# Designing a minibinder for an EVE domain protein

A tryptophan on a loop offers a broad aromatic surface at this site on an EVE domain-containing protein from a Deltaproteobacteria bacterium. Elsewhere the site presents a cluster of arginines and several strands with polar and aromatic side chains.

Target sequence: MPAFLLTWSPERFAWTDLPRMASRVRRGRRVCDSWSCARSKQIRRGDRLFMLRQGAEPRGLFGSGRASTDWYEGPNWRGPGYCHYVDLVYDVLLDPARDAILPREALRAGKLARVHWDTQSSGVRIPDEVVAELERTWASLSAGR

The starting binder has 67 residues and three helices.

Starting sequence: HSPRYDEEWLDRMADHLLRRFRRFMSDEGISADDAEDLRERFERRLEFLREHGGSDNPAARAGFFRQ

Modelled complex:
């Protein structure tokens, strides 16, 4: 099953709604969103998505969901021109200020180390041979919420 | 007073947000509670765009889409 990273850097984007959104996902509510995937043309509806926090501690995976659309074009959120987006619905969304996330140190172990967790580009595909281990590691963390 | 995001960008971003909002709201499985939460979130984002569209603060403008 194809899986992709969507990145968040707090110094580039102040996600002030995150605590409320995370609370609603924890309570089993339907929380949809749109997120940039740079210039990727690979994401299709149903694909697995993982939210990666970068730029400031704590760094690591803090969310997951599934694409509810294929990628689509929209206005570039950082300037002139266009970039690509995907819509998604979260099944897990953690608030890094309050919740333990899957830290970057854990992502550097075993098969997970094969992924470029320092990527600055949203929409990077996770190598297929890593996905099963990532899902197991992620499930064990998110099950304790 | 040279804006980093011009009026064309603001119009395109507002149209983009409204299209996403309409598509999310067209989900027949969306509950009334989830629809209200989504409406409040998008209204705040549109209001932010109108109030800060000429801002030269990159963090304020960048945060617009992810809220």
């Amino acid at each position: 099953m194809p899986a992709f990273l969507l990145t968040w850097s707090p110094e580039r984007f102040a996600w002030t709604d995150l605590p409320r959104m995370a609370s609603r996902v924890r309570r089993g509510r339907r929380v949809c969103d749109s997120w940039s995937c740079a210039r990727s043309k690979q994401i299709r509806r149903g694909d697995r998505l993982f939210m990666l926090r970068q730029g400031a501690e704590p760094r690591g995976l803090f969310g997951s969901g599934r694409a509810s659309t294929d990628w689509y074009e929209g206005p570039n959120w950082r300037g002139p021109g266009y970039c690509h987006y995907v819509d998604l619905v979260y099944d897990v969304l953690l608030d890094p200020a309050r919740d333990a996330i899957l830290p970057r140190e854990a992502l550097r172990a075993g098969k997970l180390a094969r992924v470029h967790w320092d990527t600055q580009s949203s929409g990077v595909r996770i190598p297929d041979e890593v996905v099963a281990e990532l899902e197991r590691t992620w499930a064990s963390l998110s099950a304790g919420r | 007073h040279s804006p980093r995001y011009d009026e064309e960008w603001l119009d395109r971003m507002a149209d983009h947000l409204l299209r996403r909002f309409r598509r999310f709201m067209s989900d027949e499985g969306i509950s009334a509670d989830d629809a209200e939460d989504l409406r409040e979130r998008f209204e705040r984002r549109l209001e932010f765009l109108r109030e800060h569209g000429g801002s030269d603060n990159p963090a304020a403008r960048a945060g617009f889409f992810r809220q």

Every complex here is a model, and every binding outcome is a prediction drawn from such models rather than a measurement. Each mutant is built on the running best, initially the starting design, and its substitutions are kept only if it does better.

## The tryptophan loop and the arginine cluster

Compared with the starting design, does F65->D improve binding? No, predicted binding falls sharply. In the binder's third helix, F65 rests against the target's loop tryptophan, W77. Aspartate replaces that ring with a small, charged group that prefers water, and the mutant cannot be placed reliably on the target. The loss of a nonpolar partner for W77 is a likely cause.

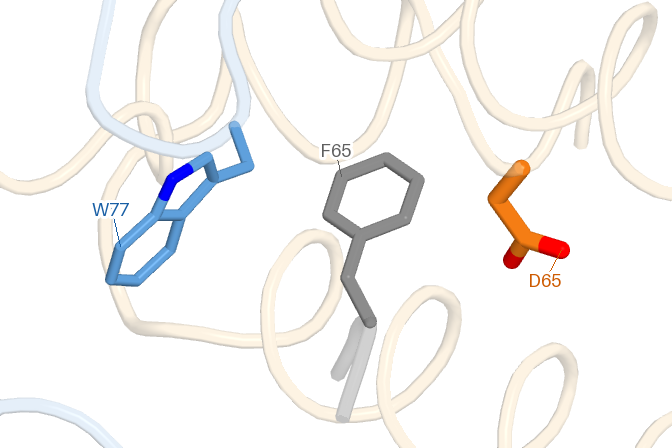
F65->D is overlaid on the earlier pose beside target W77, with the old side chain gray, the new one orange and the target residue blue. Throughout, dashed lines are the polar contacts of just the one model drawn; a bond that most other predictions lack is treated as absent in the text.

Is binding lower or higher after D34->L? Much lower, by prediction. D34, in the binder's second helix, forms salt bridges with target R24 and R29 and a hydrogen bond to the backbone of target R30. A leucine side chain can do neither, and no dependable binding arrangement emerges. The arginine cluster appears to need a negative partner here.

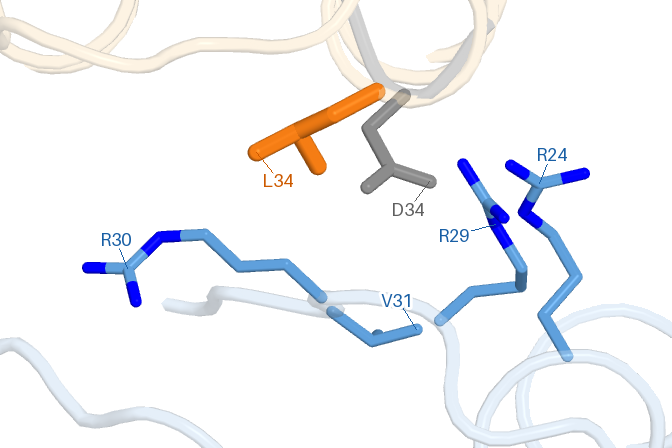
D34->L is overlaid on the earlier pose among target R24, R29, R30 and V31.

Does binding survive I30->L + Q67->T intact? Yes, and it is predicted to improve. In the loop after the binder's first helix, I30 has no lasting contact, whereas leucine lies against target R30, probably using the hydrocarbon part of the arginine. At the binder's tail, Q67 touches target F13, while threonine meets target W35. The gain comes even though binder R41 loses its salt bridge to target D33. Either substitution could be responsible, and both enter the running best.

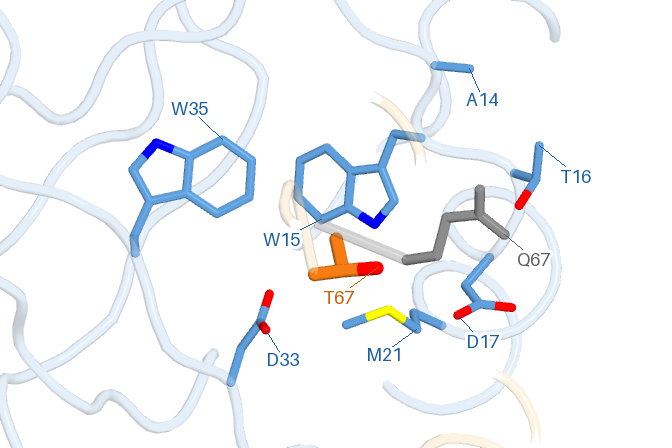
Q67->T is shown near target W15, D17, D33 and W35.

## The charged face and the binder's tail

Does E40->Q + R66->N bind better than the running best? No, modelled binding is on a par. In the binder's second helix, E40 gives up a salt bridge with target R20, which glutamine only grazes. In the tail, asparagine lies against target F13 and W35, as arginine does. Neither charge seems essential.

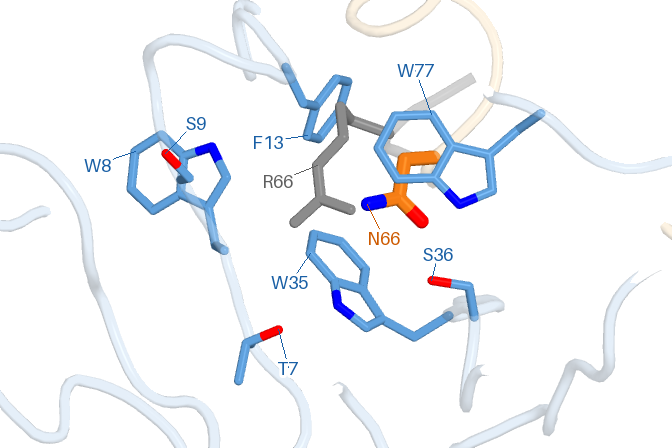
R66->N is shown with target F13, W35, S36 and W77.

Does S31->A + D33->E move binding down or up? Neither; the prediction is essentially the same. Binder loop position 31 only brushes target R29 with either side chain. In the second helix, the longer glutamate keeps the salt bridges to target R24 and R29 and also reaches target R27. A backbone hydrogen bond to R24 disappears, however, as does the contact made by binder L30, so gains and losses may cancel.

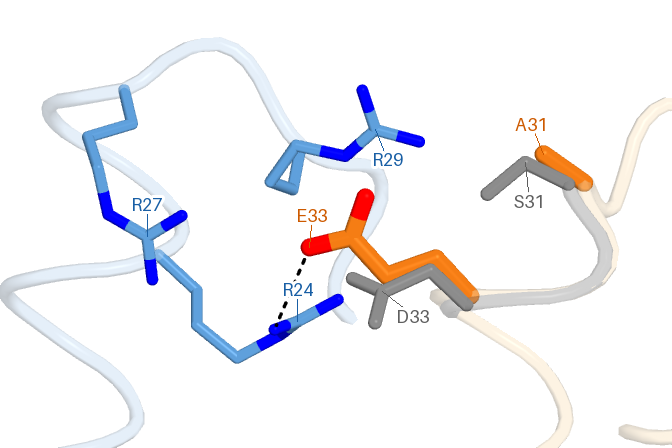
S31->A + D33->E is shown beside target R24, R27 and R29.

Does binding withstand F65->R? No, it weakens greatly in the model. The binder again loses the ring that meets target W77, and it finds no convincing position. Arginine can stack on tryptophan in other proteins, but here both charges fare badly, which suggests that position 65 needs a nonpolar, perhaps specifically aromatic, side chain.

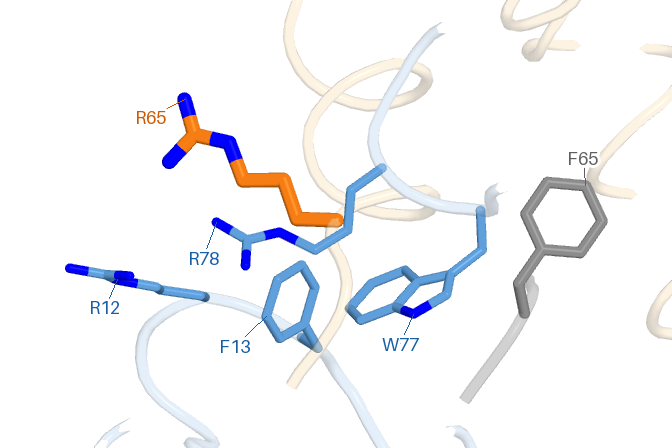
F65->R is overlaid on the earlier pose near target R12, F13, W77 and R78.

Does R66->N alone improve on the running best? No, computed binding is level. The shorter, neutral side chain preserves the tail's contacts with target F13 and W35, so these aromatics apparently require neither the length nor the charge of arginine.

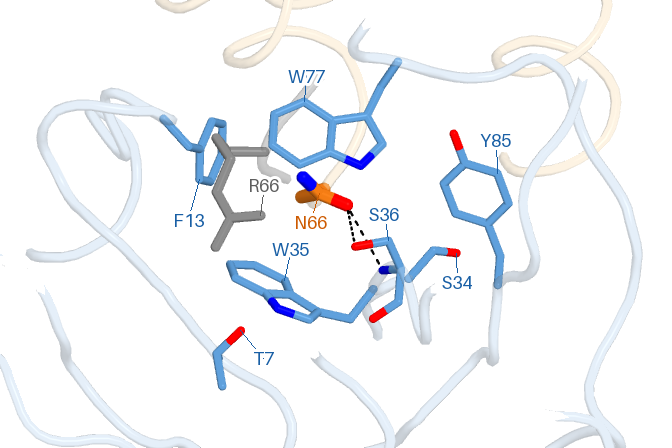
R66->N appears among target F13, W35, W77 and Y85.

## The first helix and the loop before it

Is binding weaker or stronger with R23->A? Neither, as predicted it hardly moves. R23, in the binder's first helix, lies against target Y72, hydrogen-bonds to it and forms a salt bridge with target D87. Alanine loses all of this, but binder R20 leaves its hydrogen bond with target S34 and takes over those partners. An arginine one helical turn away seems able to cover the loss.

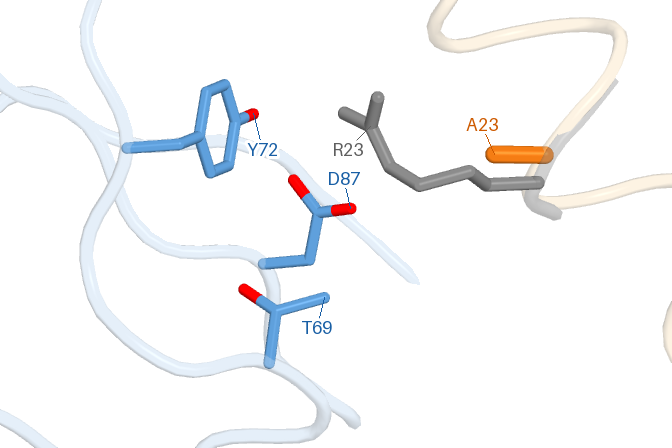
R23->A is shown with target T69, Y72 and D87.

Does binding hold after R4->Q? Yes, it is expected to stay about the same. In the binder's opening loop, R4 hydrogen-bonds to the backbone of target R78 and touches target G79. Glutamine makes no persistent contact, which suggests that this peripheral attachment contributes little.

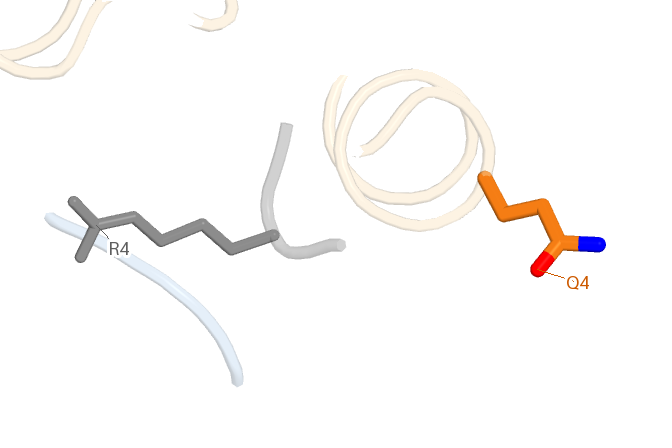
R4->Q is shown with the old binder overlaid on the new pose and no target residue near enough to draw.

Is R23->K an improvement on the running best? No, predicted binding is comparable. Lysine keeps the charge but only skims target T69 and D87, giving up the arginine's hold on target Y72. Binder R20 again supplies a hydrogen bond to Y72, which fits the idea that it can stand in for its neighbour.

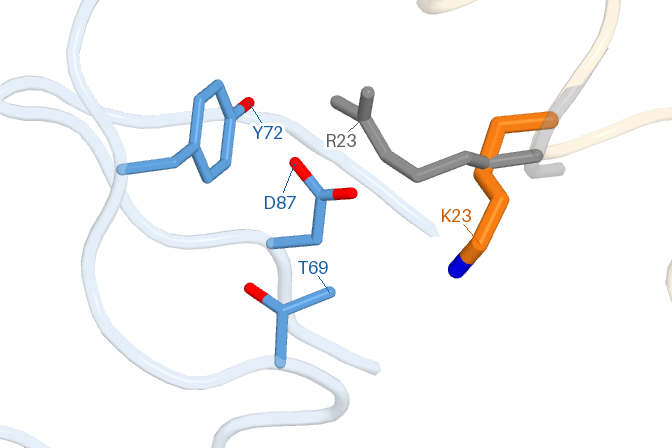
R23->K appears beside target T69, Y72 and D87.

## The middle of the second helix

Is binding lower or higher after E40->L + R41->S? Lower, the model says. Leucine forfeits the salt bridge between binder E40 and target R20. Binder R41 stretches along target D17 and M21 and hydrogen-bonds to the backbone of target C32, whereas serine scarcely reaches D17. Since an earlier mutant tolerates losing the charge of E40, suspicion falls on R41->S, though neither substitution is tested alone.

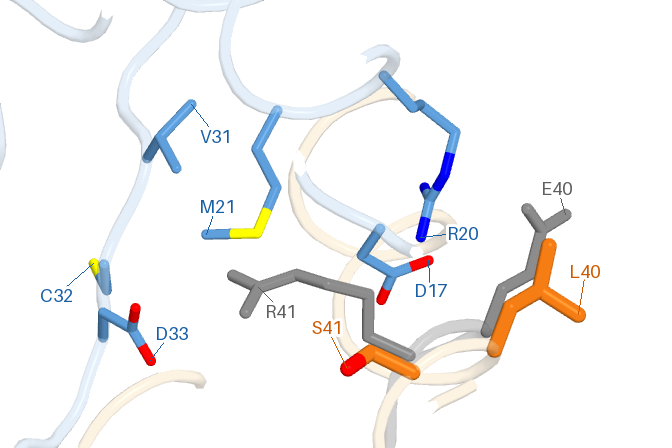
E40->L + R41->S is shown with target D17, R20, M21 and C32.

Does binding come through D37->F + R66->N intact? Yes, with little predicted change. Binder D37 forms salt bridges with R20 and R24 on a target helix, and phenylalanine instead spreads across target R20, M21 and R24. Added nonpolar contact plausibly repays the lost charge pairing. Binder N66 once more keeps the contacts with target F13 and W35.

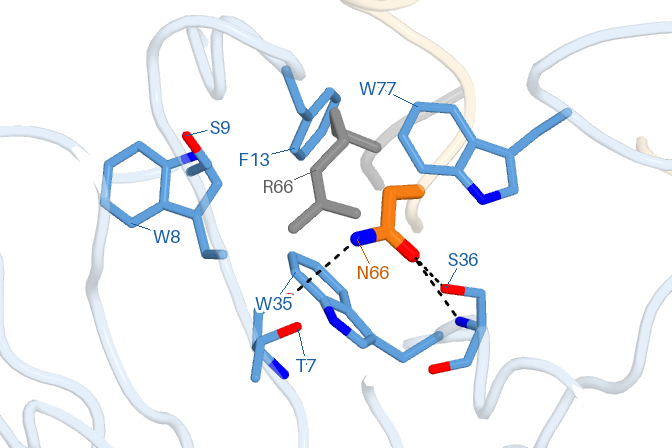
R66->N is drawn near target F13, W35, S36 and W77.

## The target's strands and their surroundings

Does R20->L + R23->E bind better than the running best? No, modelled binding drops steeply. These first-helix arginines hold target S34, Y72 and D87, and without them the binder has no trustworthy placement. Glutamate may repel target D87, while leucine cannot supply the polar contacts with which binder R20 covers for R23. The share of each substitution remains unknown.

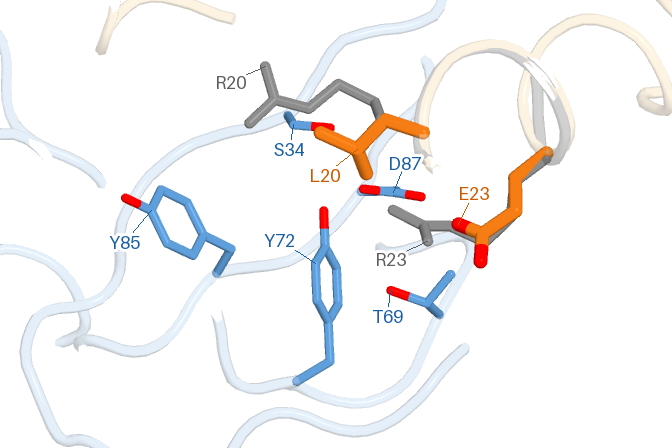
R20->L + R23->E is overlaid on the earlier pose near target S34, Y72, Y85 and D87.

Does binding fall or rise with M13->D + R66->E? It is predicted to fall a long way. M13, in the binder's first helix, nestles against target P75 and W77, while binder R66 meets target F13 and W35. With acids at both positions, no reliable complex forms in the model. Burying aspartate against proline and tryptophan is probably costly, although a negative charge in the tail may also hurt.

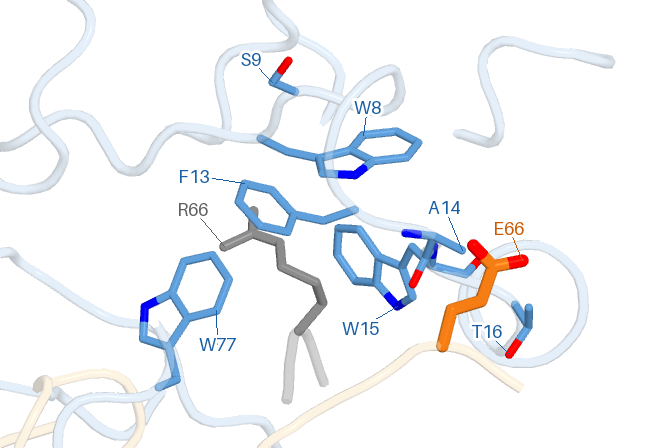
R66->E is overlaid on the earlier pose beside target F13, W15 and W77.

Does binding survive R66->Q? Yes, computed binding is essentially unchanged. Glutamine retains the tail's contacts with target F13 and W35, touches target W77 and hydrogen-bonds to target S36. The contacts alone do not explain why these additions bring no benefit.

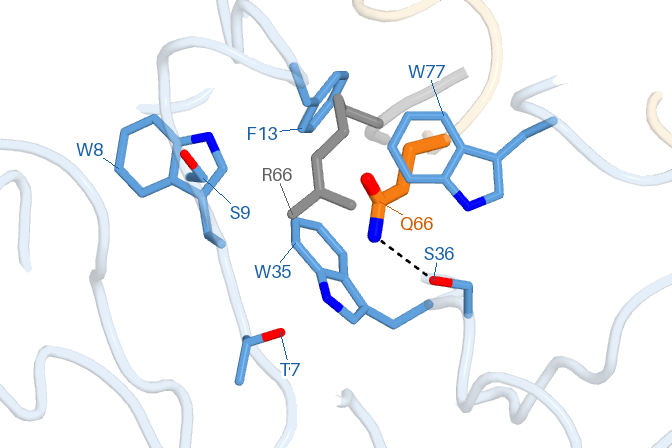
R66->Q is shown among target F13, W35, S36 and W77.

Set against the running best, does R23->S + D37->S improve binding? No, predicted binding is far poorer. Binder S23 loses target Y72 and only just reaches target D87. Binder S37 still touches target R24 but loses the salt bridges to it and to target R20. Each position tolerates other substitutions, so perhaps the losses compound, or perhaps serine at 37 offers neither the charge of aspartate nor the surface of phenylalanine.

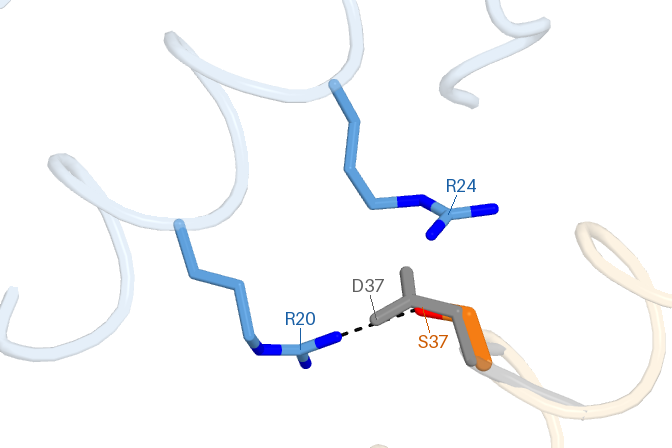
D37->S is shown beside target R20 and R24.

Is binding lower or higher after F24->Q? Higher, by prediction. In the binder's first helix, F24 presses a nonpolar ring against target C32, D33 and D87. Glutamine keeps the C32 contact and hydrogen-bonds to target S34 and the backbone of target D33. An amide, which can both donate and accept hydrogen bonds, probably suits this polar strand better than a ring lodged beside acids. The substitution joins the running best.

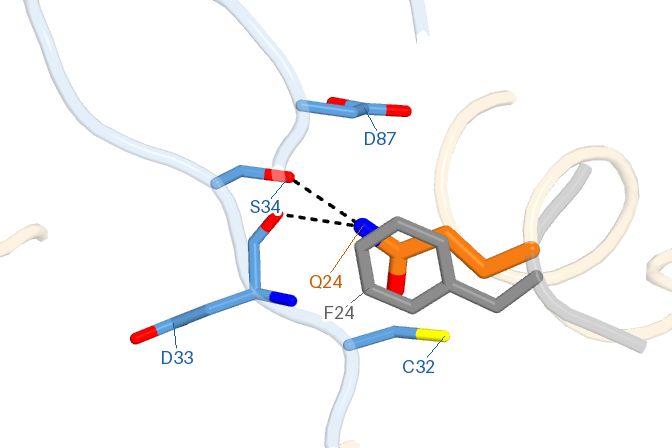
F24->Q is shown with target C32, D33, S34 and D87.

## The interface as a whole

The best design overall carries F24->Q + I30->L + Q67->T. It is predicted to bind better than the starting design, and its interface is modelled with confidence.

Final sequence: HSPRYDEEWLDRMADHLLRRFRRQMSDEGLSADDAEDLRERFERRLEFLREHGGSDNPAARAGFFRT

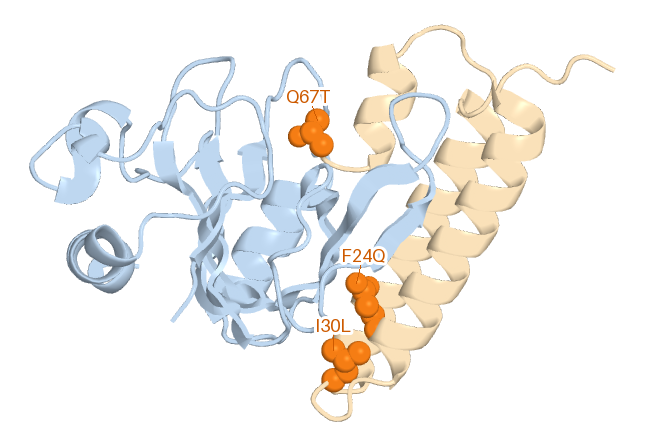
The whole final complex shows the target in pale blue and the binder in pale orange, with side chains that differ from the start as orange spheres.

What, then, does this target want? Around its W77 and P75, the predictions favor nonpolar binder side chains, clearly F65 and probably M13. At its arginine cluster they favor aspartate at binder position 34, and they accept either an acid or a broad ring at 37. Along its strands they favor hydrogen bonding, from glutamine at binder position 24, an arginine at 20 or 23, and probably the long R41. Binder L30 and T67 are favored as a pair, although only L30 keeps a steady contact in the final model.

The predictions leave some freedom at binder positions 4, 31, 33 and 40, and allow neutral amides at 66. They argue against either charge at 65 and against leucine at 34. They also disfavor acids at both 13 and 66, serines at both 23 and 37, leucine at 40 with serine at 41, and leucine at 20 with glutamate at 23.